User: A histidine on a helix of xylose isomerase sits amid the mostly nonpolar side chains that my minibinder faces. How do mutations in the binder affect this interface?

Target sequence: MLIEPKPQEPTKHQYDYDAATVYGFLKQFGLEKEIKLNIEANHATLAGHSFHHEIATAIALGLFGSVDANRGDAQLGWDTDQFPNSVEENALVMYEILKAGGFTTGGLNFDAKVRRQSTDKYDLFYGHIGAMDTMALALKIAARMIEDGELDKRIAQRYSGWNSELGQQILKGQMSLADLAKYAQEHNLSPVHQSGRQEQLENLVNHYLFDK

Starting binder: RSSSNLKFTFVIVDKKKGVPSPVKNDEGVGIILALTKEDKEILKKDYGFSDEEVEEFVQVLKDRLKSLF

Computed backbone of the complex, before any changes:
């Protein structure tokens, strides 16, 4: 069973606003292990999120089910249901999905229509061909990112502090703020800022998009 | 929400769990292009397709999919 988050239409404020809001609802009723999400790119845009954000959020919460691949217009407050055409955004989305184990019981649909300027039957052919090309390119790029493993290494390095004994104790809820203060004092810790290397990661993604 | 949108199913399946290979013929990666009965009715009702044009549309998309993988 899938819920498709949508922040508005037909109502102005919906309980299924985005992935995080649906999780809060499911958790309140103990359903978060029974129900998965269908994430639509246009609905993510309506909620003020990127498509990648909503996919990554659903995966992190254990709720990812399926995808409606399309596109919204960030300047509009309604569902435009445009064909996907961003290879970059969809490569990042496919990267997250493939790393999480792929589409186990779910899948990908197009849920899209041509724009008003596109007035004949051939525009449906062009729309669907372009969407398939976009998603196929995105999938191939994501596969190279994963096979190469370089992006994974750098992300793992960025978050490596969580793998330490202290990090694991925090994640397991074994440390209060008082415990952490005592730990820092006992070990004479001086915090050291570790760079996230954000611009390096961004440039690395561009290399995968444009280098063959 | 009611819509004249088409919902072509584009399923990437990896039966070996892990990173899907884009296409391997029958070794556990598959791509299904499925046009539902509702999709065919939308093509005819809202977009004026004949039965022949619906079959051409499906065939063109299937051929494109094969060329991509």
């Amino acid at each position: 069973m899938l819920i498709e988050p949508k922040p508005q239409e037909p109502t102005k404020h919906q309980y299924d606003y985005d992935a995080a809001t649906v999780y809060g609802f499911l958790k309140q009723f103990g359903l978060e292990k029974e129900i998965k999400l269908n994430i639509e790119a246009n609905h993510a845009t309506l909620a003020g999120h990127s498509f990648h954000h909503e996919i990554a959020t659903a995966i992190a919460l254990g709720l990812f089910g399926s995808v409606d691949a399309n596109r919204g217009d960030a300047q509009l407050g309604w569902d435009t249901d445009q064909f996907p055409n961003s290879v970059e955004e969809n490569a990042l989305v496919m990267y997250e999905i493939l790393k999480a184990g792929g589409f186990t019981t779910g899948g990908l649909n197009f849920d899209a229509k041509v724009r008003r300027q596109s007035t004949d039957k051939y525009d449906l052919f062009y729309g669907h061909i372009g969407a398939m090309d976009t998603m196929a390119l995105a999938l191939k790029i994501a596969a190279r990112m994963i096979e190469d493993g370089e992006l994974d290494k750098r992300i793992a390095q960025r978050y490596s502090g969580w793998n330490s004994e202290l990090g694991q104790q925090i994640l397991k809820g074994q440390m209060s703020l008082a415990d952490l203060a005592k730990y820092a004092q006992e070990h004479n810790l001086s915090p050291v800022h570790q760079s996230g290397r954000q611009e390096q990661l961004e440039n690395l993604v561009n290399h995968y998009l444009f280098d063959k | 929400r009611s819509s004249s949108n088409l919902k072509f199913t584009f399923v990437i399946v990896d039966k070996k769990k892990g990173v899907p290979s884009p296409v391997k013929n029958d070794e556990g990666v598959g791509i299904i292009l499925a046009l539902t009965k509702e999709d065919k009715e939308i093509l005819k009702k809202d977009y004026g397709f004949s039965d022949e044009e619906v079959e051409e549309f499906v065939q063109v998309l299937k051929d494109r999919l094969k060329s991509l993988f």

Advisor: The structures and binding effects here all come from computation, not measurement. That histidine is the target's His128. The binder's second helix lies against the helix carrying it, while the binder's first strand pairs with the target's strand at Leu108 and Phe110. Each round is compared with the parent sequence, the best design up to that point.

User: What consequence does phenylalanine 8 to histidine, together with phenylalanine 69 to methionine, have for binding?

Advisor: Essentially none is predicted, so the parent sequence stays. On the binder's first strand, His8 keeps the backbone hydrogen bond to target Phe110 but no longer rests against His128. At the binder's tail, Met69 gives up the phenylalanine's contacts with target Ala136 and Leu139. Nearby strand contacts rearrange, which may offset these losses.

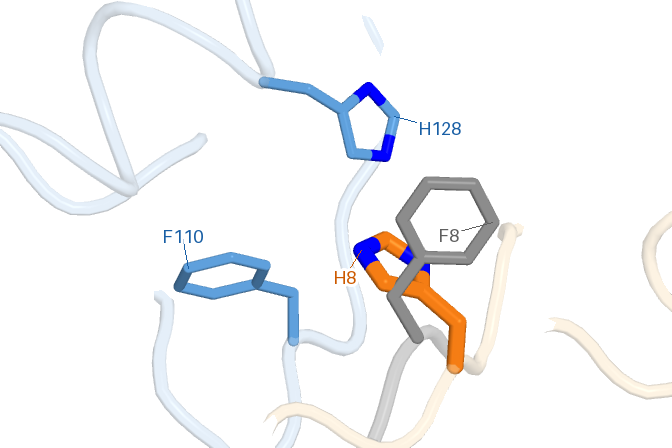
Phenylalanine 8 to histidine, with the old side chain gray, the new one orange, and target Phe110 and His128 blue. These views use one predicted model apiece and draw its polar contacts as dashes; only those that persist from model to model count as bonds in the text.

User: Is phenylalanine 8 to isoleucine an upgrade or a downgrade?

Advisor: A predicted upgrade, and Ile8 enters the parent sequence. Like the phenylalanine, it bonds to the backbone of target Phe110 and leans on His128, so the contacts don't explain the gain. Beta-branched side chains generally suit strands, which might contribute.

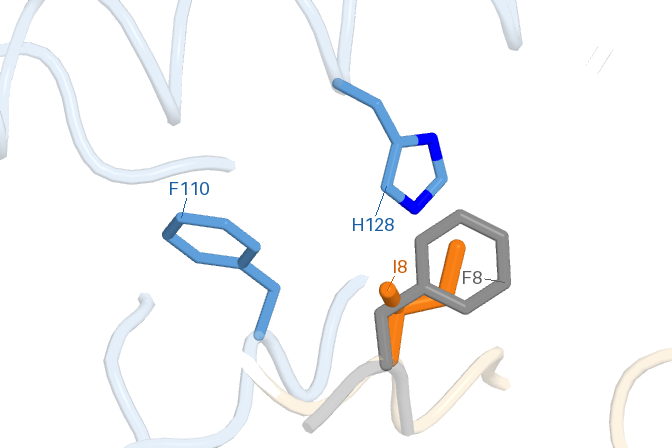
Phenylalanine 8 to isoleucine, beside target Phe110 and His128.

User: So if I introduce leucine 68 to glutamate, does binding go down?

Advisor: Yes, predicted binding drops sharply. Near the end of the binder's second helix, Leu68 lies against target Met132, Asp133 and Ala136, and its backbone hydrogen-bonds to Lys140. The variant cannot be placed reliably on the target. Plausibly, glutamate both removes nonpolar packing and repels Asp133.

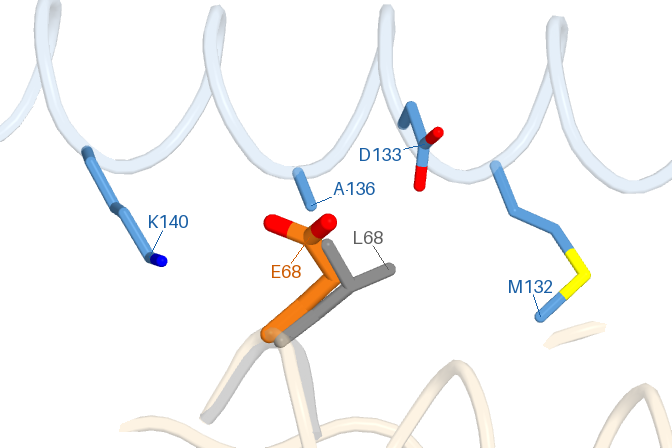
Leucine 68 to glutamate, with target Met132, Asp133, Ala136 and Lys140.

User: What is your verdict on leucine 43 to alanine plus leucine 61 to histidine: a help, a hindrance, or neither?

Advisor: A major hindrance to modelled binding. Leu43, on the binder's first helix, only grazes target Leu124, whereas Leu61, on the second, sits against target His128 and Met132. No dependable complex emerges for the variant. Position 61 is the likelier culprit, but this round cannot separate the mutations.

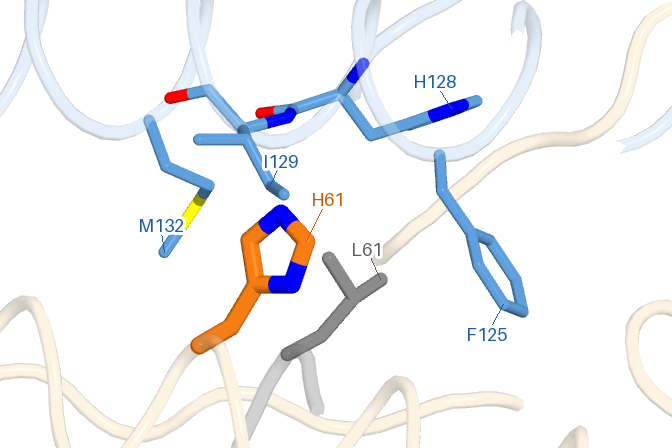
Leucine 61 to histidine, among target Phe125, His128, Ile129 and Met132.

User: What does phenylalanine 10 to serine do to binding?

Advisor: Binding is predicted to weaken. On the binder's first strand, Phe10 makes a backbone hydrogen bond to target Leu108 and sets its ring among Leu108, Phe110 and Met135. Serine keeps the bond and loses the packing, suggesting that strand pairing alone cannot make up for leaving this hydrophobic patch uncovered.

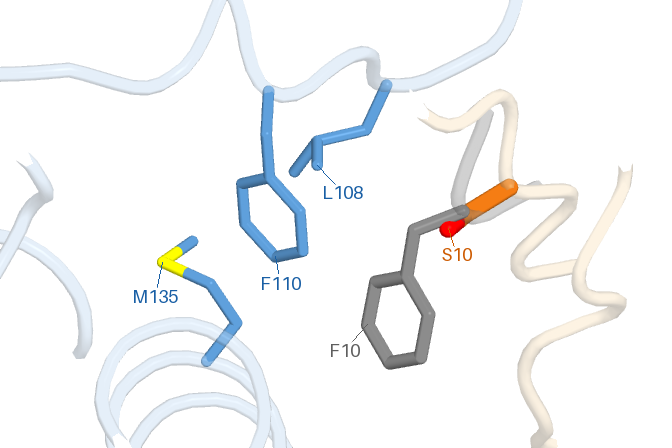
Phenylalanine 10 to serine, with target Leu108, Phe110 and Met135.

User: Is the leucine 68 to lysine variant an upgrade or a downgrade?

Advisor: A computed downgrade. Its position on the target is uncertain, so nothing can be said about what replaces the leucine's packing. Lysine fares less badly than glutamate, perhaps because target Asp133 is negative, but a complementary charge seems a poor substitute for leucine.

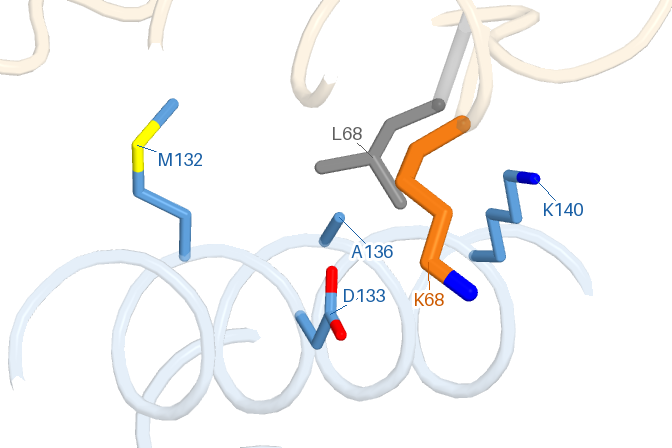
Leucine 68 to lysine, near target Met132, Asp133, Ala136 and Lys140.

User: And if I introduce leucine 68 to glutamine, does binding go down?

Advisor: Yes, it is expected to drop. The binder's Gln68 retains contact with target Ala136 and the backbone bond to Lys140, and adds hydrogen bonds to Asp133 and Lys140. However, the packing against Met132 and Asp133 disappears. Together, these substitutions suggest that nonpolar fit matters more here than extra polar bonds.

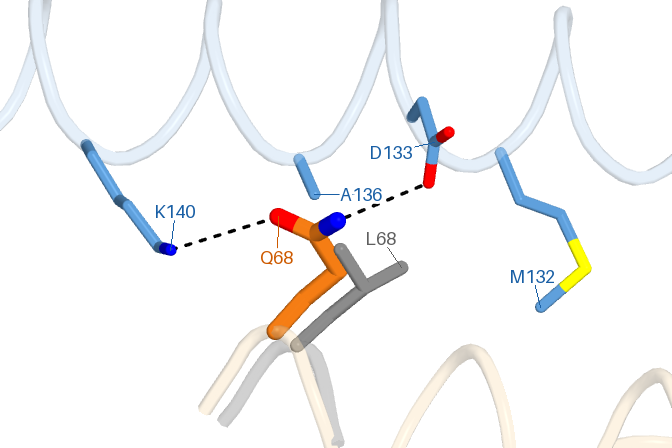
Leucine 68 to glutamine, alongside target Met132, Asp133, Ala136 and Lys140.

User: Does leucine 6 to glycine with leucine 61 to asparagine help, hinder, or neither?

Advisor: It greatly hinders predicted binding. In the binder's opening loop, Leu6 bonds to the backbone of target Ala112 and touches His128, which binder Leu61 also covers. The variant has no trustworthy placement. Stripping nonpolar cover from that histidine and loosening the loop could both matter, though neither mutation is isolated.

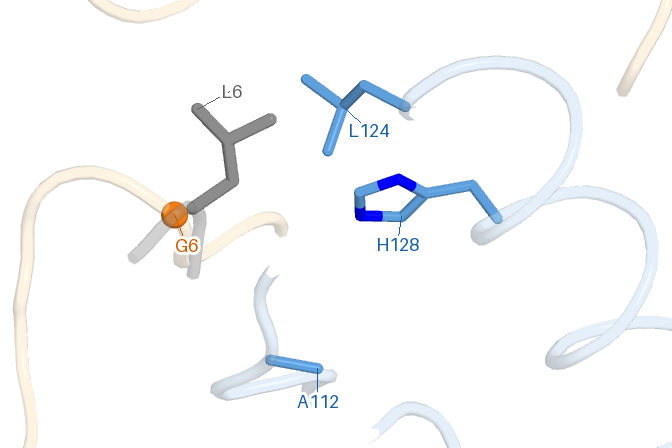
Leucine 6 to glycine, with target Ala112, Leu124 and His128.

User: What follows from phenylalanine 10 to histidine combined with glutamate 53 to lysine?

Advisor: Computed binding becomes weaker, and the bound arrangement is unclear. In the parent sequence, Phe10 occupies a hydrophobic patch and Glu53, on the second helix, forms a salt bridge with target Lys121. Histidine is more polar than phenylalanine, and lysine would face a like charge, so either could be responsible.

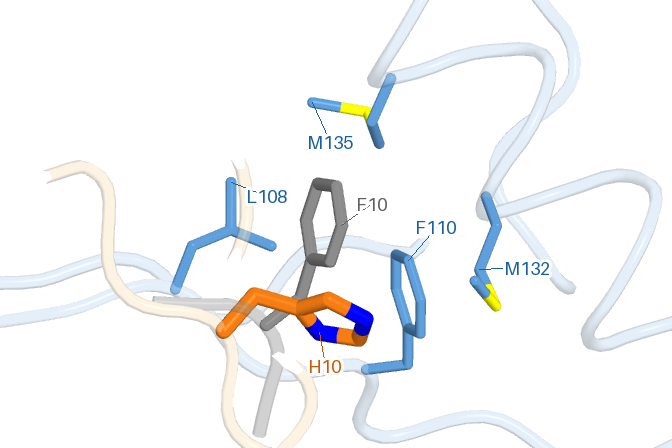
Phenylalanine 10 to histidine, among target Leu108, Phe110, Met132 and Met135.

User: Is leucine 61 to lysine, on its own, an upgrade or a downgrade?

Advisor: A steep downgrade in the predictions, with no reliable complex. The binder's Leu61 nestles against target His128 and Met132, where burying a charge would probably be costly. This fits the poor showing of the paired mutations that also make this position polar.

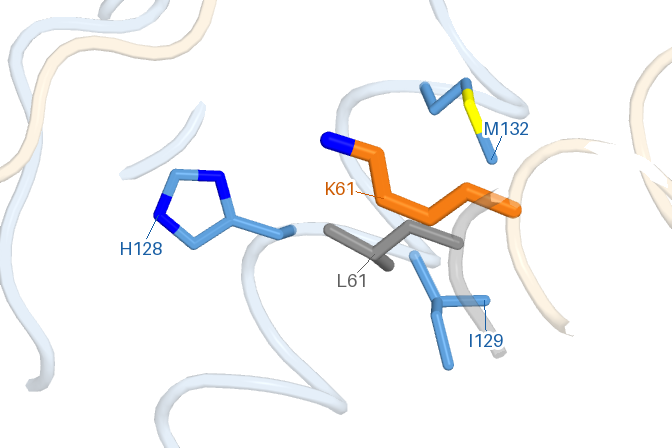
Leucine 61 to lysine, beside target His128, Ile129 and Met132.

User: So if I introduce aspartate 14 to arginine, does binding go down?

Advisor: No, predicted binding goes up substantially, and Arg14 joins the parent sequence. Asp14, on the binder's first strand, has no lasting contact, while the longer arginine brushes target Leu98 and Ile146. The binder also shifts: its Phe10 reaches target Met132 and its Glu27 meets target Lys140, while its Leu6 and Ile8 ease off target His128 and Ile8 loses its backbone bond. The gain may owe more to this repositioning than to arginine's own light touch.

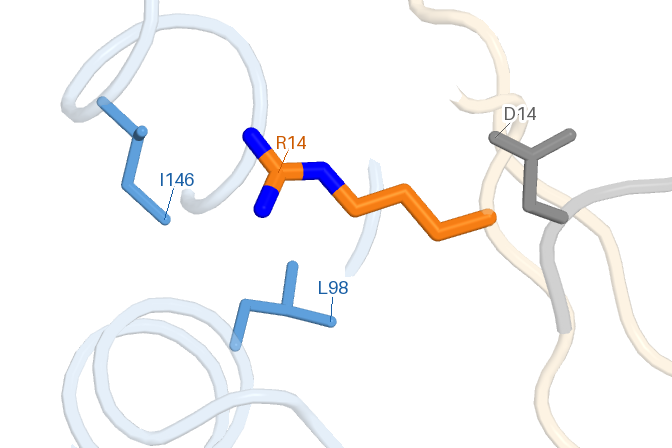
Aspartate 14 to arginine near target Leu98 and Ile146, with the old binder laid onto the new pose.

User: What is your verdict on leucine 6 to phenylalanine?

Advisor: A large predicted hindrance. The binder's Leu6 now only skims target Asp111, Ala112, Leu124 and His128. Phe6 settles against His128, but binder Leu61 loses that histidine, and binder Phe49 and Phe57 lose target Leu124. The bulkier ring may gain its contact at its neighbors' expense.

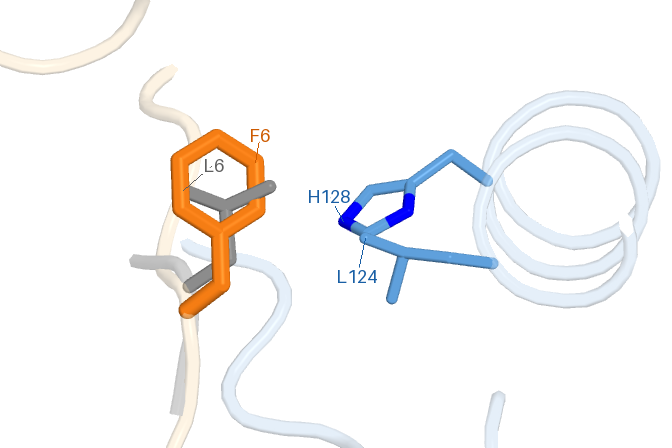
Leucine 6 to phenylalanine, with target Leu124 and His128.

User: What consequence does phenylalanine 10 to methionine have?

Advisor: Modelled binding becomes much weaker. The binder's Met10 keeps the backbone bond to target Leu108 and the contact with Phe110, but trades packing against Leu108 and Met132 for Met135. Binder Glu27 also lets go of target Lys140 and Arg144. Hydrophobicity alone seems insufficient at position 10, where the broad, rigid shape of phenylalanine probably counts too.

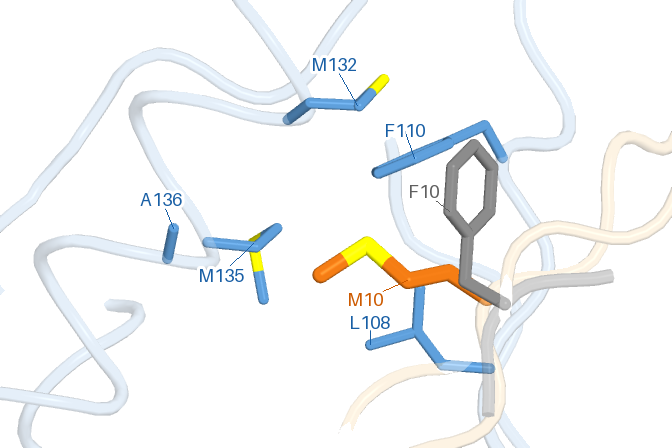
Phenylalanine 10 to methionine, among target Leu108, Phe110, Met132, Met135 and Ala136.

User: Would glutamate 27 to arginine be an upgrade or a downgrade?

Advisor: A severe downgrade, as computed. From a binder loop, Glu27 lies against target Lys140 and forms a salt bridge with Arg144. The mutation puts a positive charge close to Arg144, probably turning attraction into repulsion.

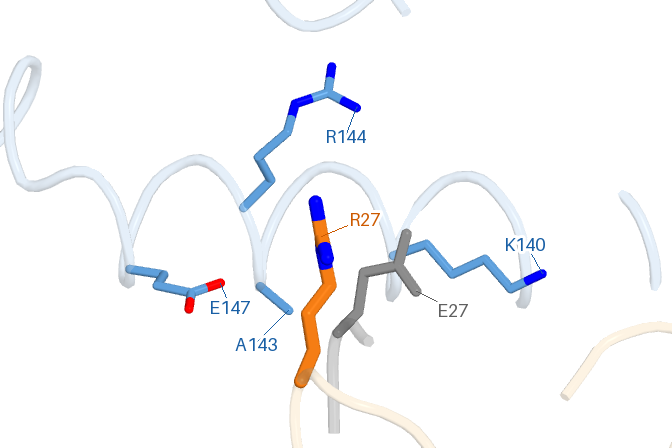
Glutamate 27 to arginine, near target Lys140, Ala143, Arg144 and Glu147.

User: If I introduce glutamate 27 to tryptophan instead, does binding go down?

Advisor: Yes, it is predicted to fall a long way. Trp27 loses the salt bridge and finds no stable partner, and binder Val29 and Ile31 lose target Lys140 and Met135, respectively. Since a neutral replacement also does badly, the negative charge itself appears valuable.

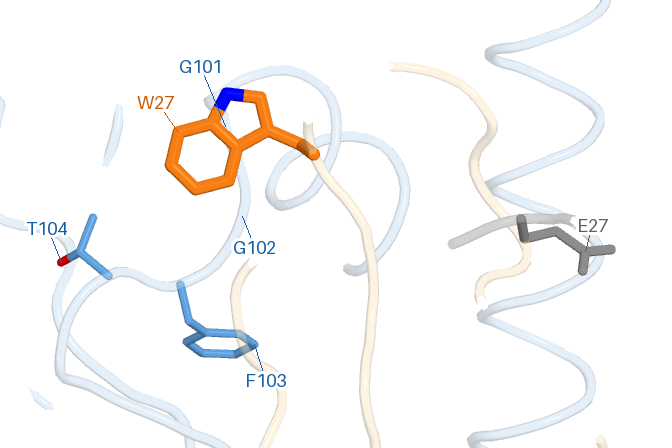
Glutamate 27 to tryptophan with target Gly101, Gly102, Phe103 and Thr104, the old binder laid onto the new pose.

User: Is leucine 43 to phenylalanine a help, a hindrance, or neither?

Advisor: A serious hindrance to expected binding. Where the binder's Leu43 hardly reaches target Leu124, phenylalanine presses against both Leu124 and Phe125. Yet binder Phe49 loses its packing with target Leu124, Glu53 with target Lys121, and Ile31 with target Met135. The ring may crowd a surface that is already well filled.

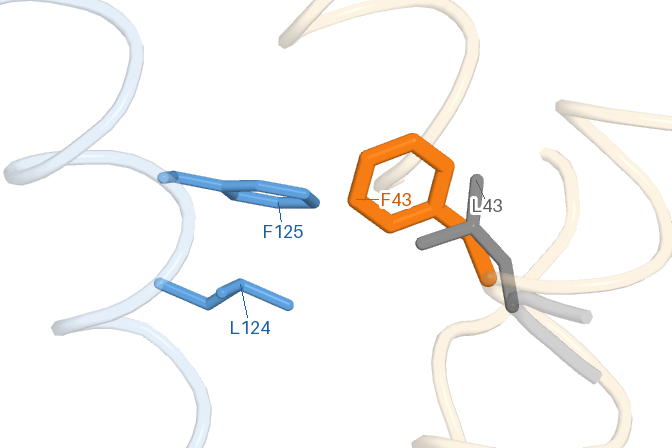
Leucine 43 to phenylalanine, beside target Leu124 and Phe125.

User: What happens to binding with glutamate 53 to aspartate and valine 58 to alanine?

Advisor: It becomes far weaker in the predictions. Both sit on the binder's second helix. Asp53 preserves the packing and salt bridge with target Lys121, and position 58 has no steady contact before or after, so the contacts leave this unexplained. Aspartate's lower helix propensity or lost packing within the binder might contribute.

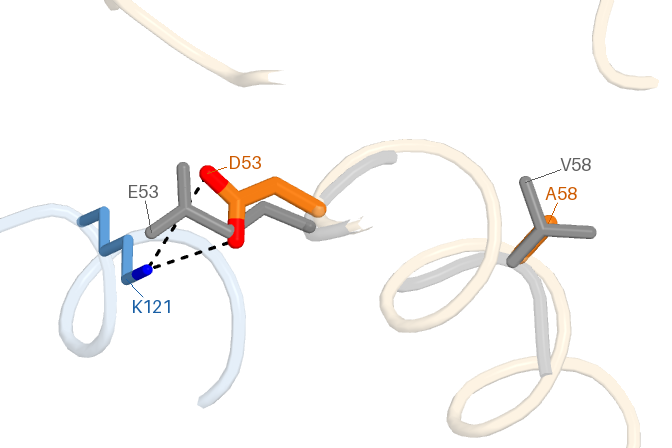
Glutamate 53 to aspartate and valine 58 to alanine, with target Lys121.

User: Is arginine 1 to serine plus isoleucine 31 to methionine an upgrade or a downgrade?

Advisor: A predicted upgrade, and both mutations are carried forward. At the binder's tip, Ser1 lightly touches target Lys6 and Asp79, where arginine has no lasting contact. On its second strand, Met31 keeps target Met135 and Leu139 but leaves Ala136. Binder Ile8 regains target Phe110 and His128, and binder Thr9 hydrogen-bonds to target Asn109, though some packing is lost elsewhere. Better strand pairing may explain the gain, but neither mutation can be credited alone.

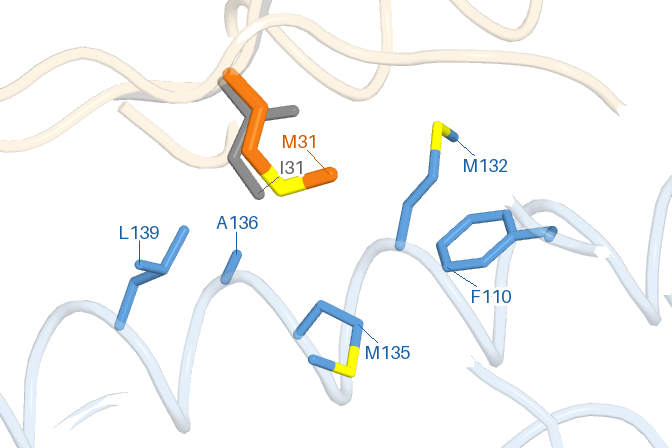
Isoleucine 31 to methionine, with target Phe110, Met132, Met135, Ala136 and Leu139.

User: Which design comes out best overall?

Advisor: The one combining arginine 1 to serine, phenylalanine 8 to isoleucine, aspartate 14 to arginine and isoleucine 31 to methionine. It is predicted to bind far better than the start, and its interface is modelled with confidence.

Final binder: SSSSNLKITFVIVRKKKGVPSPVKNDEGVGMILALTKEDKEILKKDYGFSDEEVEEFVQVLKDRLKSLF

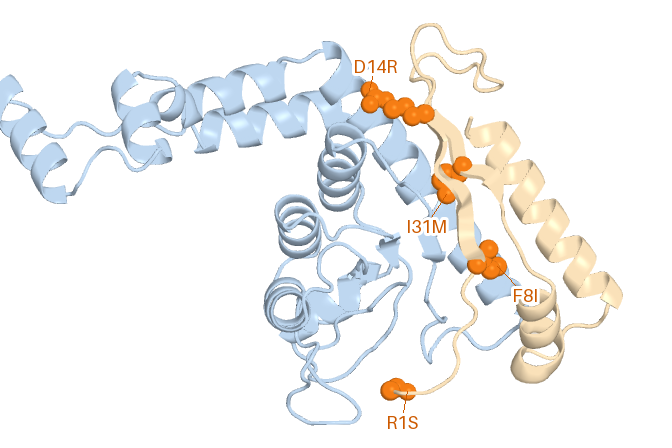
The whole final complex, with the target pale blue, the binder pale orange, and side chains that differ from the start as orange spheres.

User: What does this target want from a binder?

Advisor: The predictions favor a strand paired with target Leu108 through Phe110, carrying isoleucine at binder position 8, phenylalanine at 10, and arginine rather than aspartate at 14. They also favor a nonpolar face against the target helix: binder Phe49 and Phe57 over target Leu124 and Phe125, leucine at 61 against target His128 and Met132, and leucine at 68 beside target Ala136. Around that core, the preferred design matches charges, with binder Glu27 near target Lys140 and Arg144, Glu53 at target Lys121, and Arg64 at target Asp133.

They disfavor polar or charged replacements at binder positions 61 and 68, a small or flexible side chain at 10, loss of the glutamate at 27, and phenylalanine at 6 or 43, where a new contact appears to displace existing ones.